A single aspartate stands out in this site on Clostridium flagellin, the building block of the bacterial flagellar filament. Set on a largely uncharged helical surface, it is the only target residue to form a salt bridge with the starting design, an 87-residue minibinder that lays two helices against the site.

Target sequence: MSKRDIRYKINQYTSAVGRINSAVSDIDSSNNYNLYKARDGVGNSIGGKAGLNIYNNISNLISSSNSLRSGLGSSSRNINNEIWSLEYEYDNEAE

Starting binder: DGLDEVDKYLNEYAENFLKKNREALKELLSVPDKKNSKEFKEIAKALVKVFKKSEKADEKLLGGHPDDKEEKKKELEKLVEIFEKII

All structures and outcomes here are predicted by a model, with no experimental check. Each mutant changes the current lead, initially the starting binder, and is compared with it.

## Mutant 1: I43Y and A46S

In the binder's second helix, I43 rests on target G41 and V42, and A46 on target N34 and A38. On the model's reading, I43Y with A46S is a loss for binding. No reliable pose emerges, so the new contacts are unknown. Tyrosine may be too bulky for this close approach, or serine too polar, but the pair cannot be separated. The lead stays.

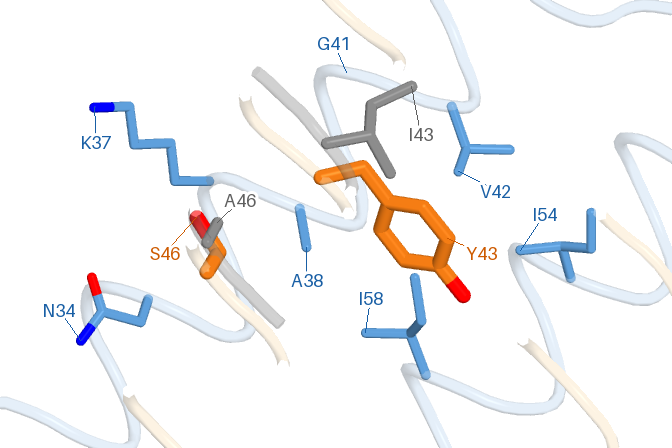
I43Y and A46S near target N34, A38, G41 and V42, with old side chains gray, new ones orange and target residues blue. Only one of the repeated predictions is pictured each time, with dashes for its possible hydrogen bonds; the text goes by what most predictions agree on, which may be fewer bonds.

## Mutant 2: A24V

A24, in the binder's first helix, only grazes target N57. With A24V, predicted binding comes out stronger than for the current lead. Valine packs properly against N57, its extra methyl groups probably filling space that alanine leaves empty. This mutant becomes the lead.

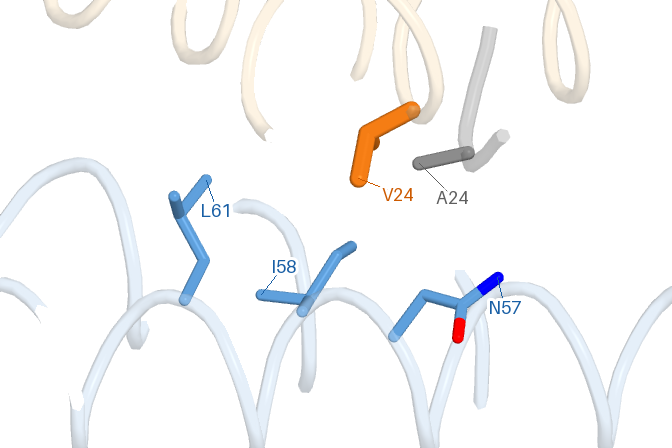
A24V beside target N57, I58 and L61.

## Mutant 3: L47Y

L47, in the binder's second helix, lies against target A38. The prediction for L47Y is that binding is sharply down. The model finds no dependable pose. A long ring with a polar tip plausibly cannot fit where leucine meets the small alanine, and the mutation is dropped.

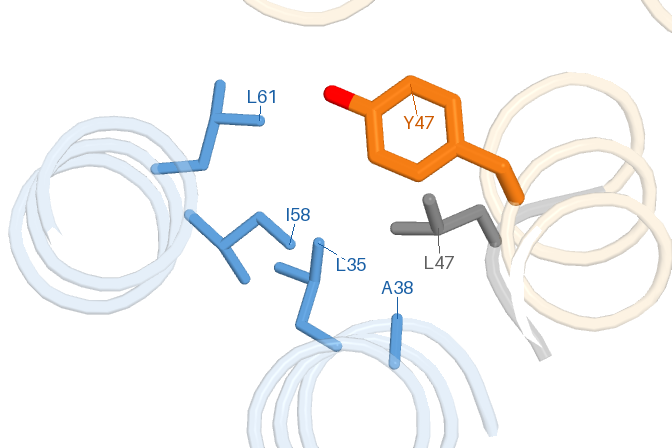
L47Y near target L35, A38, I58 and L61.

## Mutant 4: V6E and L10M

Early in the binder's first helix, V6 brushes target S75 and I79, while L10 packs against target I20 and L72. When V6E and L10M enter the current lead, predicted binding is improved. E6 hydrogen-bonds to target S75, M10 keeps leucine's partners and adds S75, and binder F17 gains contact with target L68. A hydrogen-bond acceptor beside a flexible nonpolar chain seems to suit this mixed patch, though neither earns the credit alone. Both are carried forward.

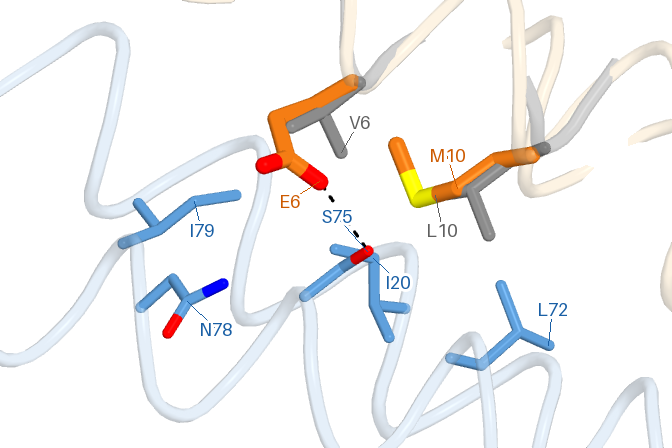
V6E and L10M with target I20, L72, S75, N78 and I79.

## Mutant 5: N21P and A46V

Binder N21, in the first helix, touches target L61, and binder A46 sits on target N34. As modelled, N21P with A46V is a loss for binding. P21 still meets L61 and V46 extends to target K37 and A38, but contacts rearrange elsewhere, with binder M10 losing target L72. Proline lacks the amide hydrogen a helix needs and may distort it, although valine could also be responsible. Neither is kept.

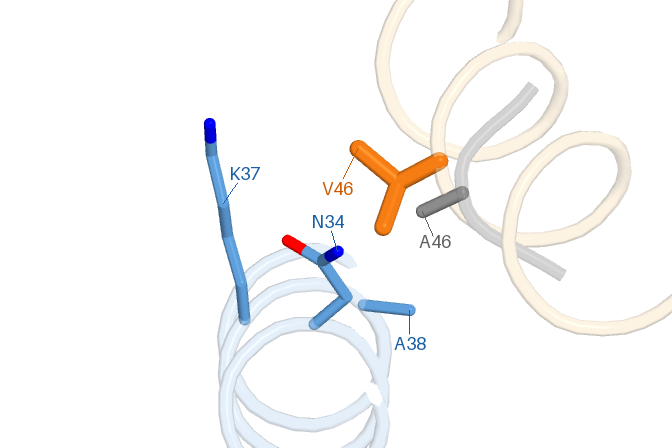
A46V against target N34, K37 and A38.

## Mutant 6: N21A

Binder N21, which leans on target L61, now changes alone. With N21A, computed binding comes out stronger than for the current lead. Alanine hardly reaches L61, yet new hydrogen bonds join binder E6 to target N78 and binder N16 to target S64, and binder Y13 meets target G71. Alanine favors a helix far more than asparagine or proline does, so the gain may come from a better-seated first helix. This is the new lead.

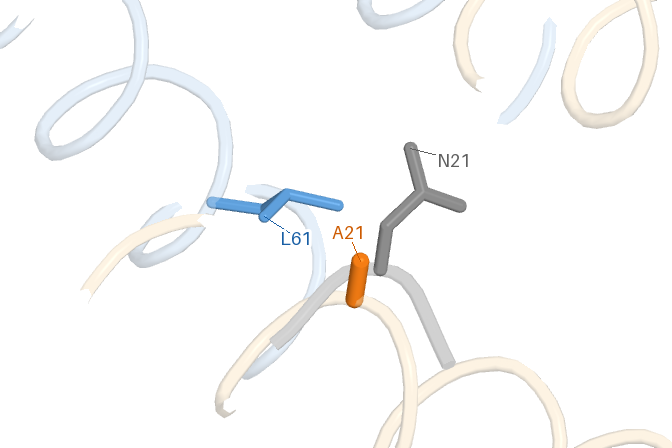
N21A next to target L61.

## Mutant 7: D7M and E27L

In the binder's first helix, D7 has no lasting target contact, while E27 packs on target I54 and hydrogen-bonds to target N57. The call for D7M with E27L is that predicted binding is up. L27 gives up the hydrogen bond but packs on both residues, M7 just reaches target R19, and binder K53 gains a hydrogen bond to target S30. Leucine is plausibly a better neighbor for isoleucine than a carboxylate is, but its share is not isolated. The lead takes both mutations.

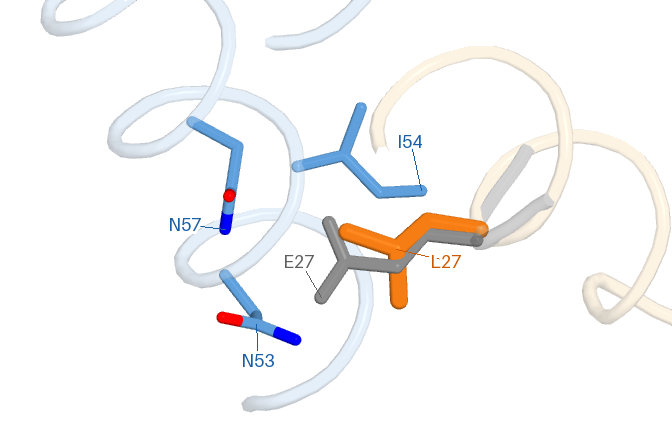
E27L with target N53, I54 and N57.

## Mutant 8: D1M and M10L

D1, at the binder's tip, skims target K9 and Y13, and binder M10 packs on target I20, L72 and S75. When D1M and M10L are introduced, predicted binding is essentially unchanged. M1 makes no persistent contact, while L10 retains methionine's partners and adds target G71. Elsewhere, gains and losses appear to balance. Position 10 seems to accept either nonpolar chain, and the lead stays as it is.

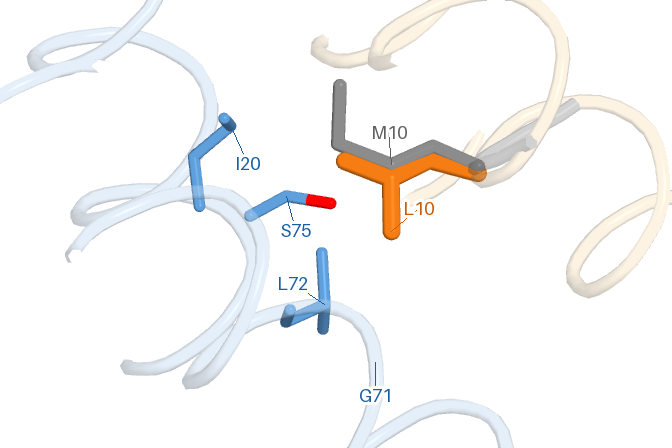
M10L among target I20, G71, L72 and S75.

## Mutant 9: F40L

F40, in the binder's second helix, makes no sustained contact with the target. By the model's account, F40L is a large loss for binding. L40 glances off target I46, and binder K34 loses its hydrogen bond to the backbone of target S45. The contacts hardly explain so large a drop; perhaps the ring supports the binder's own fold near the K34 loop. F40 is retained.

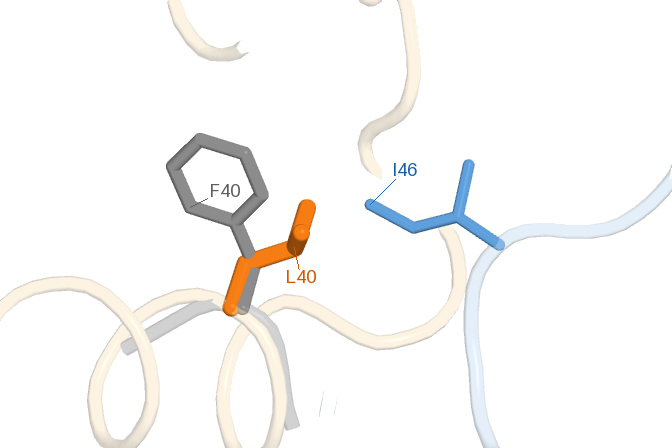
F40L near target I46.

## Mutant 10: F40L and I43V

The same F40L is now paired with a shortening of binder I43, which covers target G41 and V42. With F40L and I43V, predicted binding comes out weaker than for the current lead. V43 keeps those partners and adds target A38, but the bond from binder K34 to target S45 is again missing, consistent with a supporting role for F40. Why the pair suffers less than F40L alone is unclear. It is set aside.

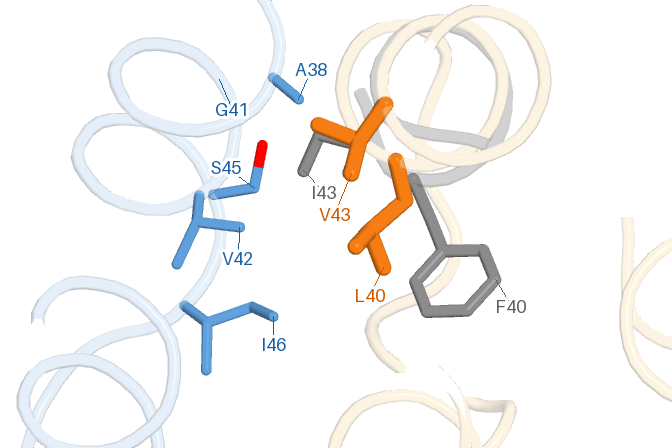
F40L and I43V with target A38, G41, V42, S45 and I46.

## Mutant 11: I43V

Here binder I43, over target G41 and V42, is shortened on its own. The computed verdict on I43V is that binding is down. Valine touches target A38, G41 and V42, so no lost partner explains the result. Isoleucine's extra carbon may simply fill the space above the glycine more snugly. The lead keeps I43.

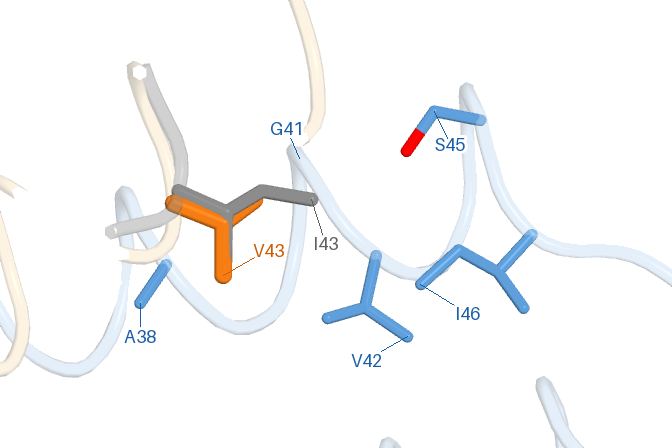
I43V facing target A38, G41 and V42.

## Mutant 12: K20L

K20, midway along the binder's first helix, lies across target N60 and L61. When K20L is placed in the current lead, predicted binding is greatly weakened. L20 packs on target N57, I58 and L61, and the pose shifts: binder L3 leaves target Y13 and I79, and binder E6 loses its bond to target N78. Lysine can pack with its stem while leaving its charge in water, whereas leucine may seek burial and pull the helix out of place. K20 stays.

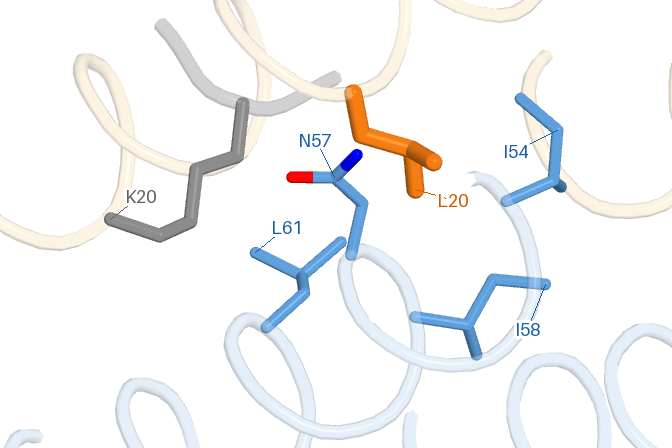
K20L with target I54, N57, I58 and L61, the old binder overlaid on the new pose.

## Mutant 13: L28M and A57G

Binder L28, in the first helix, contacts target I54, and binder A57, in the second, contacts target A23. In the prediction, L28M with A57G is a heavy loss for binding. M28 still meets I54, but G57 only skirts target A23, D26 and I27, and binder K60 loses its backbone hydrogen bond to target R19. Glycine removes a packing methyl and loosens helices, making it the likelier cause, though it is not tested alone. Both are discarded.

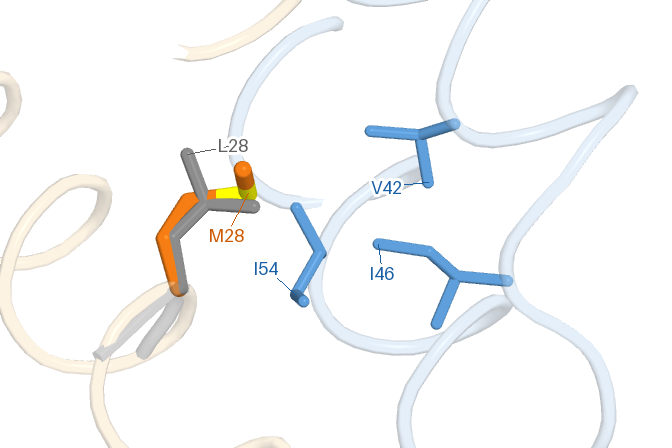
L28M near target V42, I46 and I54.

## Mutant 14: I43V and K56E

In the binder's second helix, I43 covers target G41 and V42, and K56 rests against the site's aspartate, D26. With I43V and K56E, modelled binding comes out weaker than for the current lead. V43 again adds target A38, E56 brings a negative charge close to D26, and binder K34 and K53 lose their hydrogen bonds to target S45 and S30. Repulsion is plausible, but I43V alone is already unfavorable, so any added cost is uncertain. The lead is unchanged.

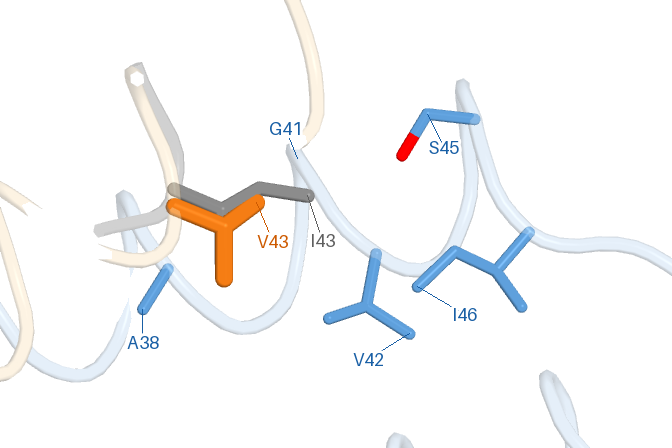
I43V beside target A38, G41, V42, S45 and I46.

## Mutant 15: F17H and K60R

Binder F17 spreads over target L61, S64, S65 and L68 from the first helix. From the second, binder K60 hydrogen-bonds to target S22 and forms the salt bridge with D26. The forecast for F17H with K60R is that binding is down. H17 keeps most of the packing and hydrogen-bonds to S64, while binder N16 loses its own bond there. R60 preserves the salt bridge but not the bond to S22. Either a more polar ring between leucines or the altered cation could be responsible, and neither is adopted.

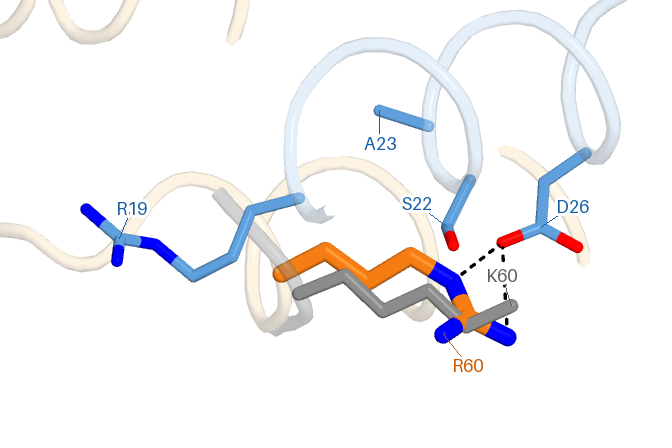
K60R with target R19, S22, A23 and D26.

## Mutant 16: V50H

V50, in the binder's second helix, nestles among target N31, N34 and L35. When V50H is introduced, predicted binding is severely weakened. Histidine keeps those neighbors and hydrogen-bonds to target S30, but distant contacts go, including the bonds from binder F17 to target S64 and binder K34 to target S45. The larger polar ring probably wedges the helices away from their best fit. It is not kept.

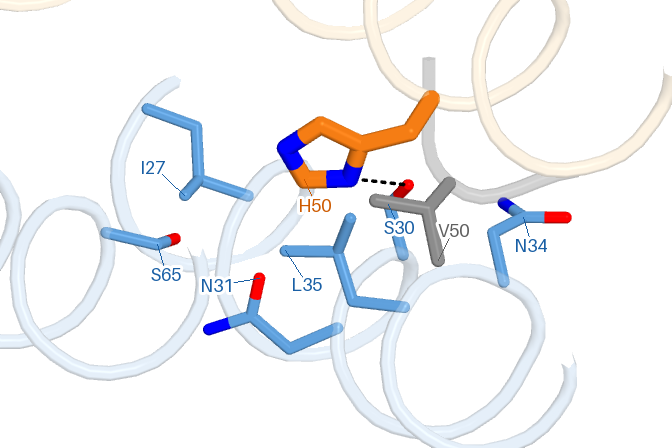
V50H among target S30, N31, N34 and L35.

## What the target asks of a binder

The best design is mutant 7, which carries V6E, D7M, L10M, N21A, A24V and E27L. Its interface is modelled with confidence, and its predicted binding is far better than that of the starting binder.

Final binder: DGLDEEMKYMNEYAENFLKKAREVLKLLLSVPDKKNSKEFKEIAKALVKVFKKSEKADEKLLGGHPDDKEEKKKELEKLVEIFEKII

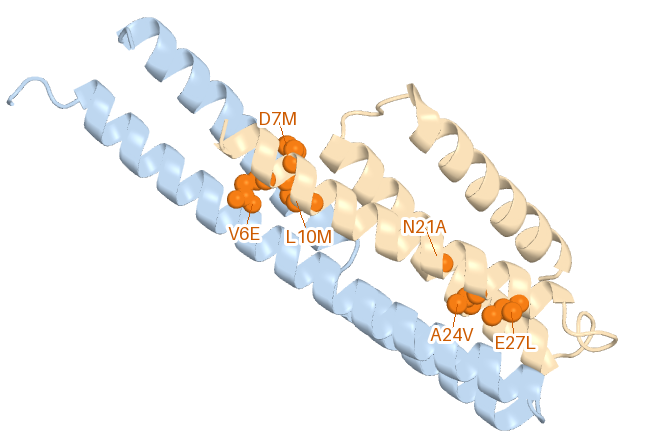
The final complex, with the target pale blue, the binder pale orange and side chains that differ from the start as orange spheres.

Along the binder's first helix, the predictions favor nonpolar packing edged with hydrogen bonds. Methionine or leucine at 10 covers target I20 and L72, F17 spans target L61 to L68, and V24, L27 and L28 cover the patch around target I54 and N57. Binder E6 and N16 bond to target S75, N78 and S64. Position 21 does best with a small helix-forming residue, and position 20 with lysine rather than leucine.

Along the second helix, they favor closely fitted aliphatic side chains: I43 over target G41 and V42, L47 against target A38, V50 beside target L35, and alanines at 46 and 57. Binder K56 and K60 supply positive charge at target D26, and F40 is worth preserving despite its lack of steady target contact.

The predictions argue against bulky polar rings at binder positions 47 and 50, and against shrinking 40 or 43. Evidence from paired mutations adds, less firmly, that proline or glycine within the helices and negative charge beside target D26 are best avoided.